User: The target is a SWIM-type domain-containing protein from unclassified Caudoviricetes, possibly just one domain of it. The binder is an antibody Fv.

Target sequence: MFYTIKKNSENSDYKISSFNDYETHPNNTYELKVRGRAVYCNCPASRHACRHVQMYWRTKEQSLLDKPNLIDFTNNSEMIVKPIKAFIVE

Starting antibody: VH: QVQLVQSGSELKKPGASVKVSCKASGYTFTDHLMNWVRQAPGQGLEWMGWIDPETGETTYAQGFTGRFVFSLDTSVSTAYLQISSLKAEDTAVYYCARLDEEKIGYTYDLIGFAVWGQGTTVTVSS VL: DIQMTQSPSTLSASVGDRVTITCRASQSISIYLAWYQQKPGKAPKLLIYKASNLQSGVPSRFSGSGSGTEFTLTISSLQPDDFATYYCQQYVGFEMTFGQGTKLEIK

Predicted starting complex, target first:
Amino acid sequence: MFYTIKKNSENSDYKISSFNDYETHPNNTYELKVRGRAVYCNCPASRHACRHVQMYWRTKEQSLLDKPNLIDFTNNSEMIVKPIKAFIVE
Amino acid sequence: QVQLVQSGSELKKPGASVKVSCKASGYTFTDHLMNWVRQAPGQGLEWMGWIDPETGETTYAQGFTGRFVFSLDTSVSTAYLQISSLKAEDTAVYYCARLDEEKIGYTYDLIGFAVWGQGTTVTVSS
Amino acid sequence: DIQMTQSPSTLSASVGDRVTITCRASQSISIYLAWYQQKPGKAPKLLIYKASNLQSGVPSRFSGSGSGTEFTLTISSLQPDDFATYYCQQYVGFEMTFGQGTKLEIK
């Protein structure tokens, strides 16, 4: 399972999508709402401490929020964010 | 102490422009979104939008996407609201308000508008 | 675009009364609702954030509850200083909209 983050074209918020293997259709898509330093995910798990918020910060740290990206999260202590050639979702 | 100090009251004629300032002190100006809120005489609070002092990004509420412009001078920790082509209906008190947040683990969560400017009265009359 | 509807628009009450003001969101805002108090000629003052958290320096007679779409502000024993206009606000949507306000008047 991997993830990608893509900025909404209409606002400052983001979508985070999960995928199984090499599928082009997301398993789940959630919203990441960004208000300055505050980041909120609308997923069921948590408002502010979910893994999706952690993925946002790691992706931002690597300057990949505005670029095609892939997030592989193999365990809680290690997350790999890397650039890819094109966005998987629209 | 955290403070937002706005410029003084303005009396303008229809068609003129006005620029309201909001000077921040006591905190790192780029850490918090700056919001603008309008209150017409005898009316409720109306959110106009925000500007991000870190990036310069703006968001305007529907109805404020034309004649209203948010801007910054980060060298003096000041946000500005400019209103062009003033109309009588622009008569109001204009507030700046900081979006506050609290640290939760590795990130921040929203508190709301805990710090407000004192308001600037803009009166538009012929 | 999330609309916030307050009720009542005006509330008359006496010192010592328990009062409740209601705010309804047109769609879920989770807990991201604030309550403000405003007196004539003054900037609004934050009372409650995240639906139920009391802001520092606010008297404990103020309390908030709710999540999702239905929220309440309660004043357990009304004091003379509490006669003001009260606003709810959602601050998680794209537009951070206010309710229309509730004017709390002395009976």

Where does the antibody sit?

Model: It covers a site rich in positive charge, including K7, K33, R35, R37 and R47, with packing surfaces at A38, Y40, H48 and the helical V53 and W57. Target residues have no prefix, while H: and L: mark the antibody's heavy and light chains, each numbered sequentially. Every structure and binding effect described here is computed, not measured.

User: What does the first round, H:Y108→W with H:D109→L, do?

Model: In CDR-H3, H:Y108 lies against R37 and A38 and hydrogen-bonds to R37 and, backbone to backbone, V39. H:D109 only grazes A38 and H48. The pair is predicted to diminish binding, so the starting design remains the reference, the best so far. No reliable pose emerges to explain why.

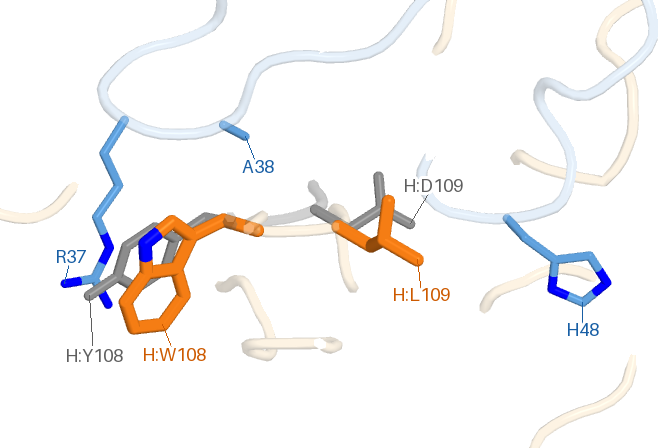
H:Y108→W and H:D109→L near R37, A38 and H48, with old side chains gray, new ones orange and target residues blue. In every panel, a dashed line is a polar contact in that particular model; the description keeps to bonds found in a majority of the models.

User: And H:Y108→R with L:F94→W?

Model: The same tyrosine beside R37 changes, along with a CDR-L3 phenylalanine touching N11. Predicted binding diminishes, and the pose is uncertain. Arginine may be repelled by R37, though the larger tryptophan could also matter.

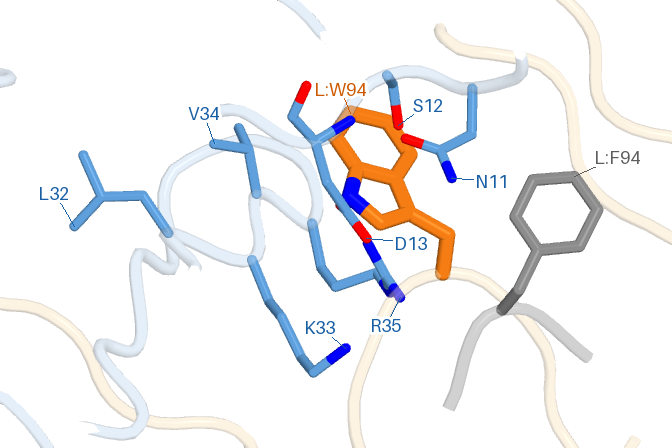
L:F94→W, overlaid on the reference pose, near N11, D13, K33 and R35.

User: What about H:Y106→F, L:S30→N and L:Y32→D?

Model: H:Y106 in CDR-H3 hydrogen-bonds to the backbone of A49 and C50 and contacts A49, V53, Q54 and W57. In CDR-L1, L:S30 brushes R47, and L:Y32 rests on Y40 and R47. Together the mutations are predicted to boost binding greatly, and all three enter the reference.

H:F106 nestles against H48, V53 and Q54, L:N30 still only brushes R47, and L:D32 forms a salt bridge with R47. Charge pairing and a nonpolar ring against the helix plausibly help, but their shares cannot be separated.

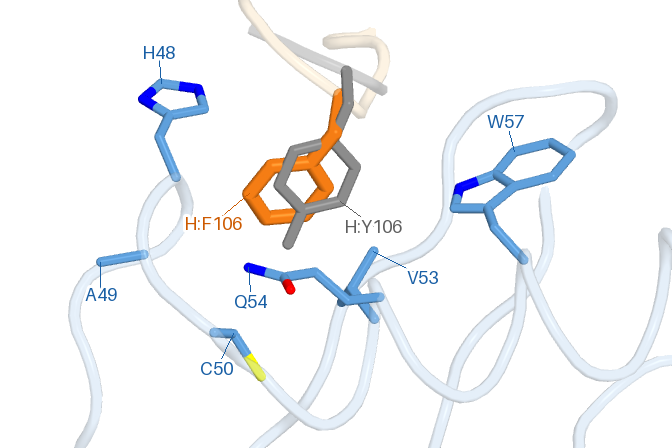
H:Y106→F among H48, A49, C50, V53, Q54 and W57.

User: How do H:I104→T, L:I31→L and L:G93→D fare?

Model: H:I104 in CDR-H3 leans on H48, L:I31 skims R47, and the L:G93 backbone hydrogen-bonds to R35. This set is predicted to diminish binding sharply. With no dependable pose, lost nonpolar packing and lost glycine flexibility are only possibilities.

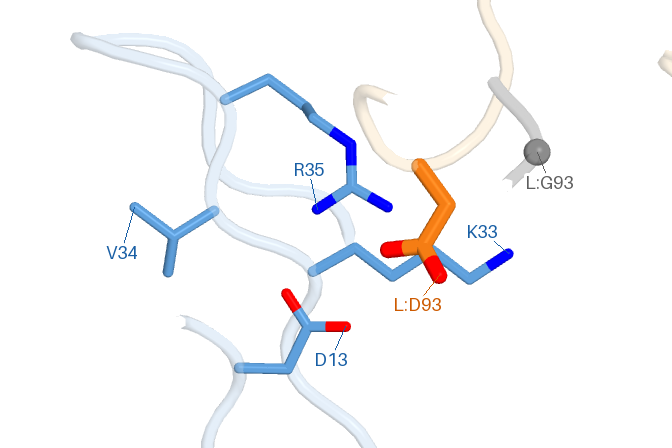
L:G93→D, overlaid on the reference pose, near D13, K33 and R35.

User: What happens with H:Y108→D and H:L110→Y?

Model: H:Y108 contacts R37 and A38. H:L110, also in CDR-H3, fits against R35, A38 and Y40, and its backbone hydrogen-bonds to Y40. Modelled binding diminishes greatly, and no clear pose results. Removing one ring may leave a gap, while adding another may crowd the target's strands.

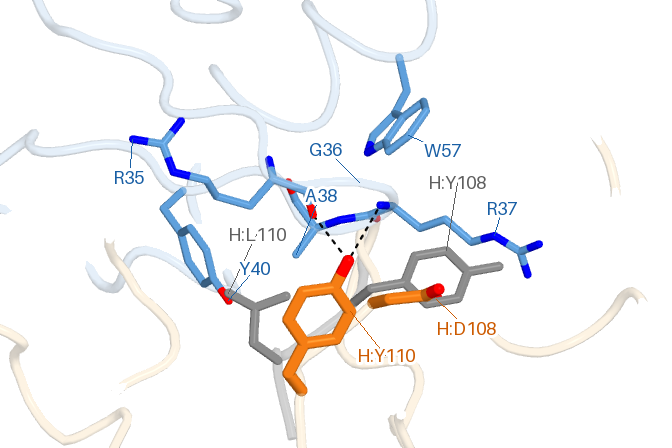
H:L110→Y and H:Y108→D near R35, R37, A38 and Y40.

User: And H:L33→F, H:F106→M and H:Y108→I?

Model: H:L33 in CDR-H1 touches R35 and G36, H:F106 meets H48, V53 and Q54, and H:Y108 meets R37 and A38. The prediction is much diminished binding. The new contacts are unresolved, but reshaping three packing residues may spoil the fit.

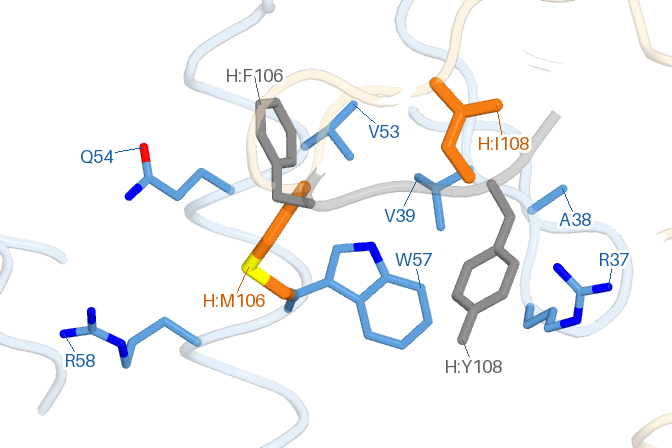
H:F106→M and H:Y108→I near R37, A38, V53 and Q54.

User: What comes of H:T107→D with L:D32→Y?

Model: H:T107 in CDR-H3 lightly touches V39, H48, V53 and W57, and L:D32 pairs with R47. These mutations are expected to diminish binding severely. No pose is trustworthy, but they remove a charge partner for R47 and may put a carboxylate in largely nonpolar surroundings.

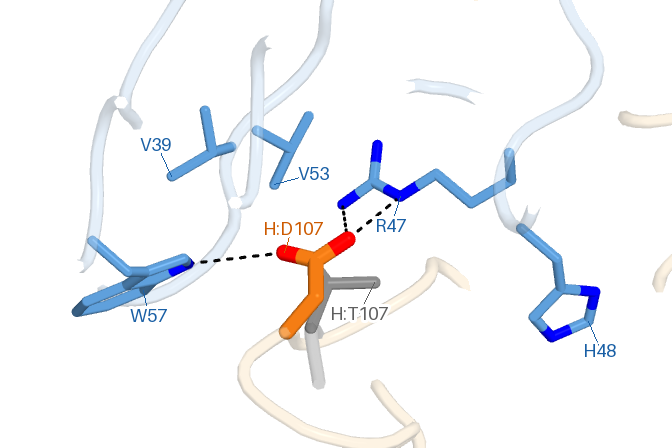
H:T107→D near V39, H48, V53 and W57.

User: What does H:I104→E do alone?

Model: It replaces the isoleucine lying against H48, and is predicted to diminish binding greatly. Glutamate finds no lasting partner, and the antibody shifts, with H:E57 trading its salt bridge to K7 for one to R35. Nonpolar contact with H48 may therefore help position the loop, and a positive target does not welcome acids everywhere.

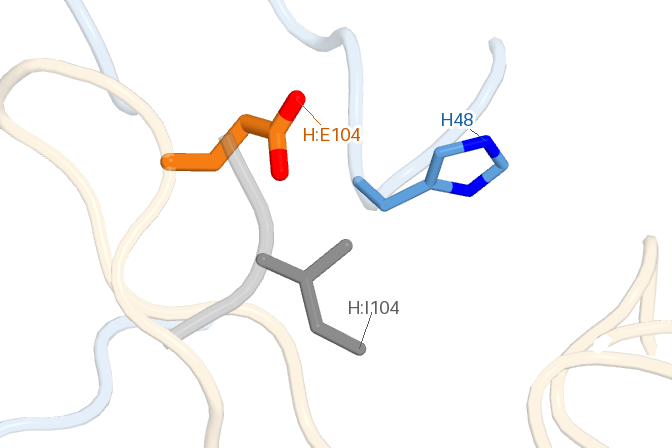
H:I104→E beside H48.

User: And H:D31→Y?

Model: This CDR-H1 aspartate forms a salt bridge with R37. Replacing it here diminishes predicted binding. Tyrosine lies against R37, and H:Y108 gains a hydrogen bond to that arginine, but the bonds from H:E57 to S12 and L:G93 to R35 disappear. In this setting, the gains apparently fail to repay the losses.

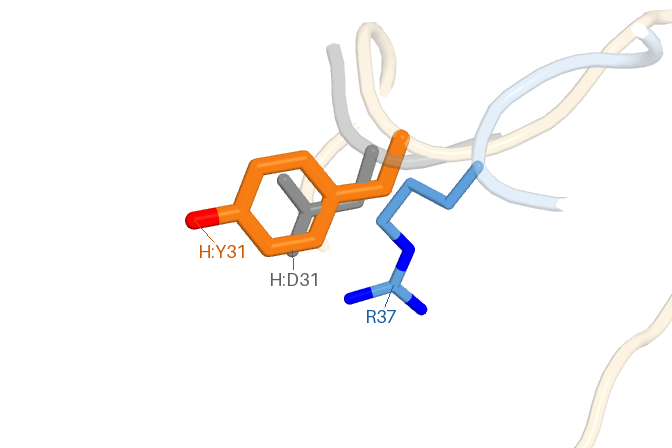
H:D31→Y beside R37.

User: How about H:E54→P with L:D32→Y?

Model: H:E54 in CDR-H2 has no persistent target contact, while L:D32 pairs with R47. Computed binding diminishes steeply, with no settled pose. Both rounds restoring this tyrosine fare badly, hinting that the salt bridge matters, though neither isolates it and proline could distort CDR-H2.

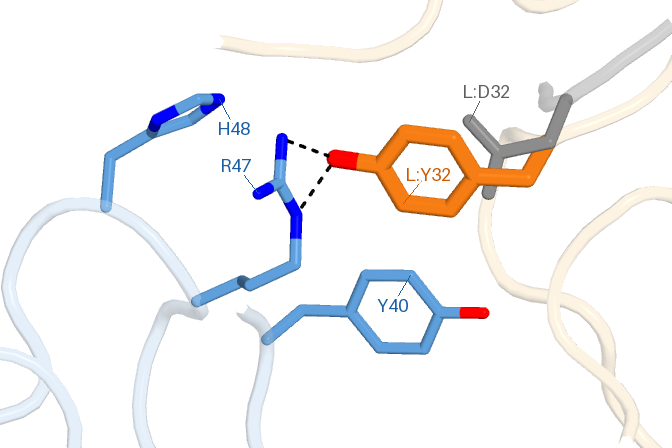
L:D32→Y near Y40, R47 and H48.

User: What follows from H:I104→P and H:T107→V?

Model: The isoleucine rests on H48, and the threonine grazes V39, H48, V53 and W57. The pair is predicted to diminish binding greatly, leaving the antibody's placement unclear. Proline restricts the backbone and valine removes a hydroxyl, so either might unsettle CDR-H3.

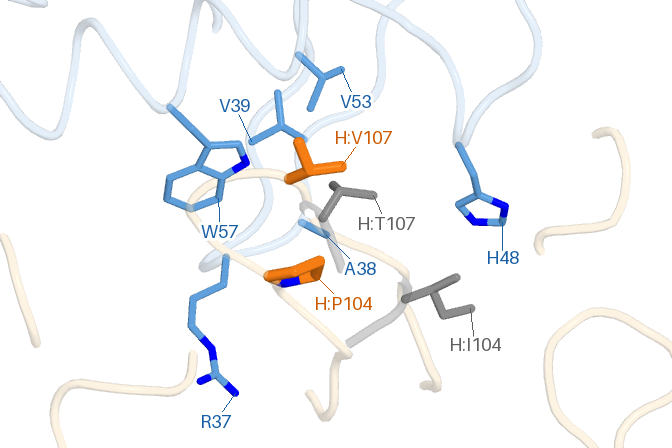
H:T107→V and H:I104→P, overlaid on the reference pose, near V39, H48, V53 and W57.

User: And H:E101→I with H:L110→V?

Model: H:E101 in CDR-H3 holds R37 through packing, a salt bridge and a hydrogen bond to its backbone. H:L110 contacts R35, A38 and Y40. Binding is predicted to diminish sharply. H:I101 keeps only the packing, H:V110 scarcely reaches A38, and the pose moves, separating H:E57 from K7. Losing the charge opposite R37 is a plausible cause, though not an isolated one.

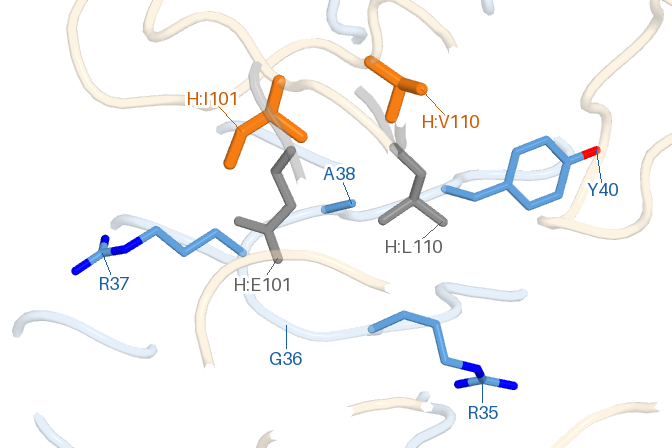
H:E101→I and H:L110→V near R35, R37, A38 and Y40.

User: What about H:D31→Y with H:L110→A?

Model: The aspartate pairs with R37, and the leucine sits against R35, A38 and Y40. This combination is predicted to boost binding, and both mutations join the reference.

H:Y31 lies against R37 with a hydrogen bond between their backbones, while H:A110 just brushes A38. H:D52 gains a hydrogen bond to the G36 backbone and H:F106 reaches W57, although H:E57 loses K7. Since the tyrosine alone diminishes predicted binding, alanine makes the difference in this pairing, perhaps by giving the loops room to resettle. Its effect without the tyrosine is unknown.

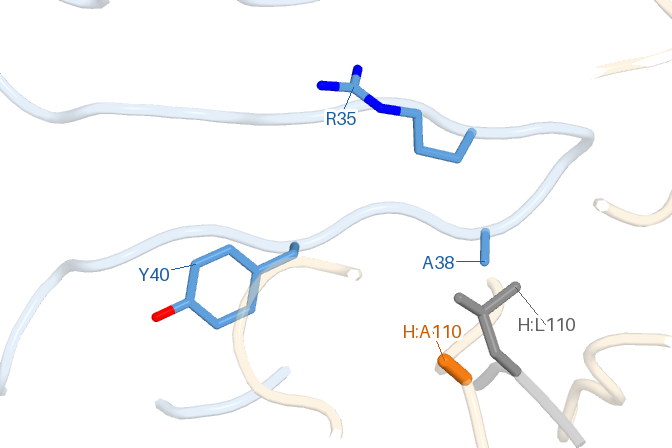
H:L110→A near R35, A38 and Y40.

User: What does L:F94→Q do?

Model: In the current reference, L:F94 contacts K33, R35, A38, V39 and Y40. Glutamine boosts predicted binding and is carried forward. It touches N11 and hydrogen-bonds to D13, suggesting that an amide suits this polar loop. Other changes may contribute: H:E54 gains a salt bridge with K60, while the new hydrogen bonds of H:Y31 and H:D52 are lost.

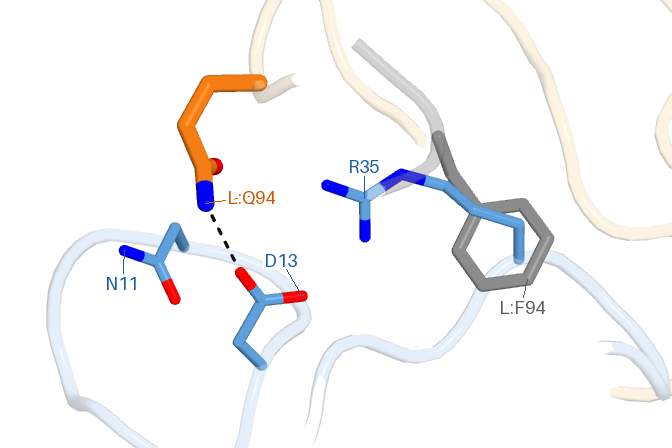
L:F94→Q near N11, D13 and R35, with the earlier antibody overlaid on the variant's pose.

User: And H:Y108→H?

Model: The tyrosine now lies against R37 and W57 and hydrogen-bonds to R37. Histidine is predicted to diminish binding greatly. No reliable structure shows why, but its smaller, more polar ring may cover these residues poorly.

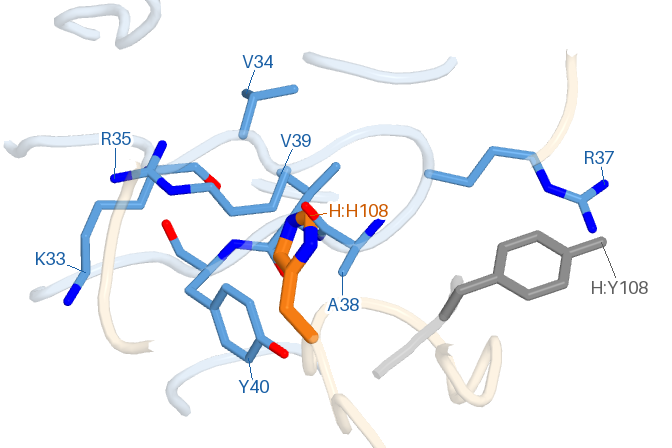
H:Y108→H, overlaid on the reference pose, near R35, R37, A38 and Y40.

User: How do H:I104→N, H:F106→L and L:D32→G fare?

Model: H:I104 touches H48, H:F106 meets V53 and Q54, and L:D32 pairs with R47. Expected binding is much diminished, and the pose is undetermined. Altered packing or the missing salt bridge could each be responsible.

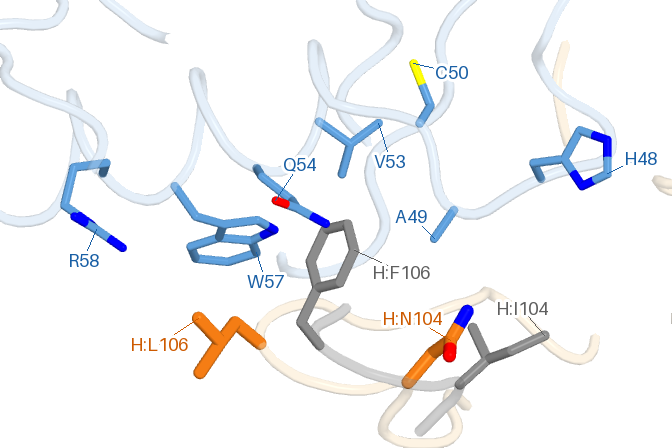
H:F106→L and H:I104→N near H48, V53, Q54 and W57.

User: What about H:E101→P?

Model: The glutamate lies along R37 and forms a salt bridge with it. Proline is predicted to diminish binding severely, with no convincing pose. It removes the charge, as isoleucine does, which supports a role for that bridge, but it may also bend the loop.

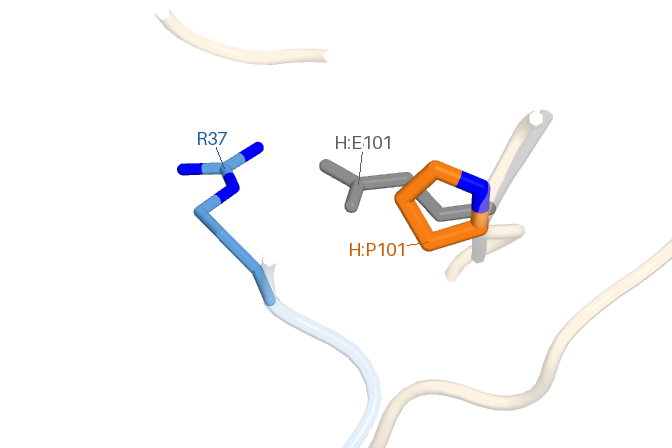
H:E101→P, overlaid on the reference pose, beside R37.

User: And H:Y108→F?

Model: The tyrosine contacts R37 and W57, with a hydrogen bond to R37. Predicted binding is essentially unchanged, and the reference keeps tyrosine. Phenylalanine preserves both packing contacts without the hydrogen bond, suggesting that the six-membered ring matters more than the hydroxyl.

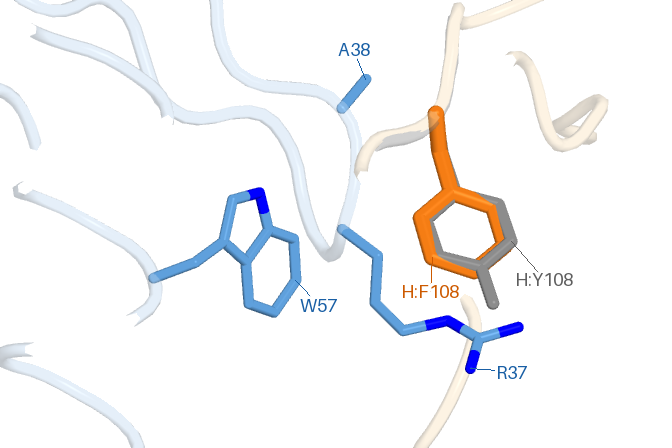
H:Y108→F near R37, A38 and W57.

User: Which design is best overall?

Model: It carries H:D31→Y, H:Y106→F, H:L110→A, L:S30→N, L:Y32→D and L:F94→Q. Together they are predicted to boost binding greatly over the start, and the interface is modelled with confidence.

Final antibody: VH: QVQLVQSGSELKKPGASVKVSCKASGYTFTYHLMNWVRQAPGQGLEWMGWIDPETGETTYAQGFTGRFVFSLDTSVSTAYLQISSLKAEDTAVYYCARLDEEKIGFTYDAIGFAVWGQGTTVTVSS VL: DIQMTQSPSTLSASVGDRVTITCRASQSINIDLAWYQQKPGKAPKLLIYKASNLQSGVPSRFSGSGSGTEFTLTISSLQPDDFATYYCQQYVGQEMTFGQGTKLEIK

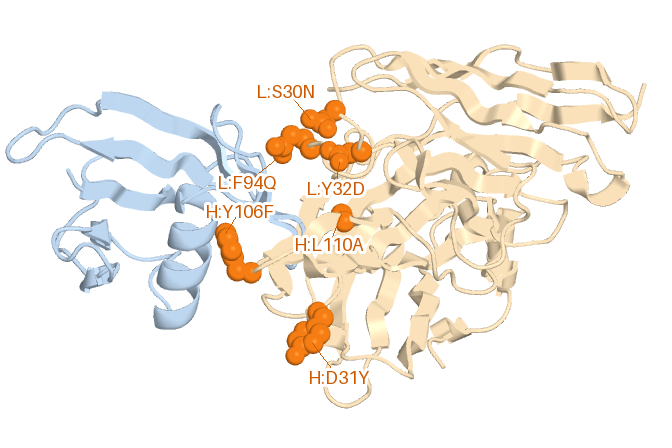
The whole final complex, with the target pale blue, the antibody pale orange and side chains that differ from the start as orange spheres.

User: What does this target want from a binder?

Model: The predictions favor acids placed directly opposite its positive residues, chiefly H:E101 at R37 and L:D32 at R47, with H:E57 at K7 and H:E54 at K60 alongside. They also favor close CDR-H3 packing: nonpolar H:I104 on H48, aromatic H:F106 on V53 and Q54, small H:T107 hydrogen-bonding to W57, and tyrosine or phenylalanine at H:108 against R37 and W57.

Around that core, they favor polar L:Q94 by N11 and D13, and small H:A110 combined with H:Y31. Backbone hydrogen bonds link H:A110 to Y40, and L:V92 and L:G93 to R35.

The clearest things to avoid are glutamate at H:104, histidine at H:108, proline at H:101, and tyrosine at H:31 while H:110 remains leucine. Other loop prolines, acids at H:107 or H:108, and removal of L:D32 also look unfavorable, but that evidence comes only from combined mutations.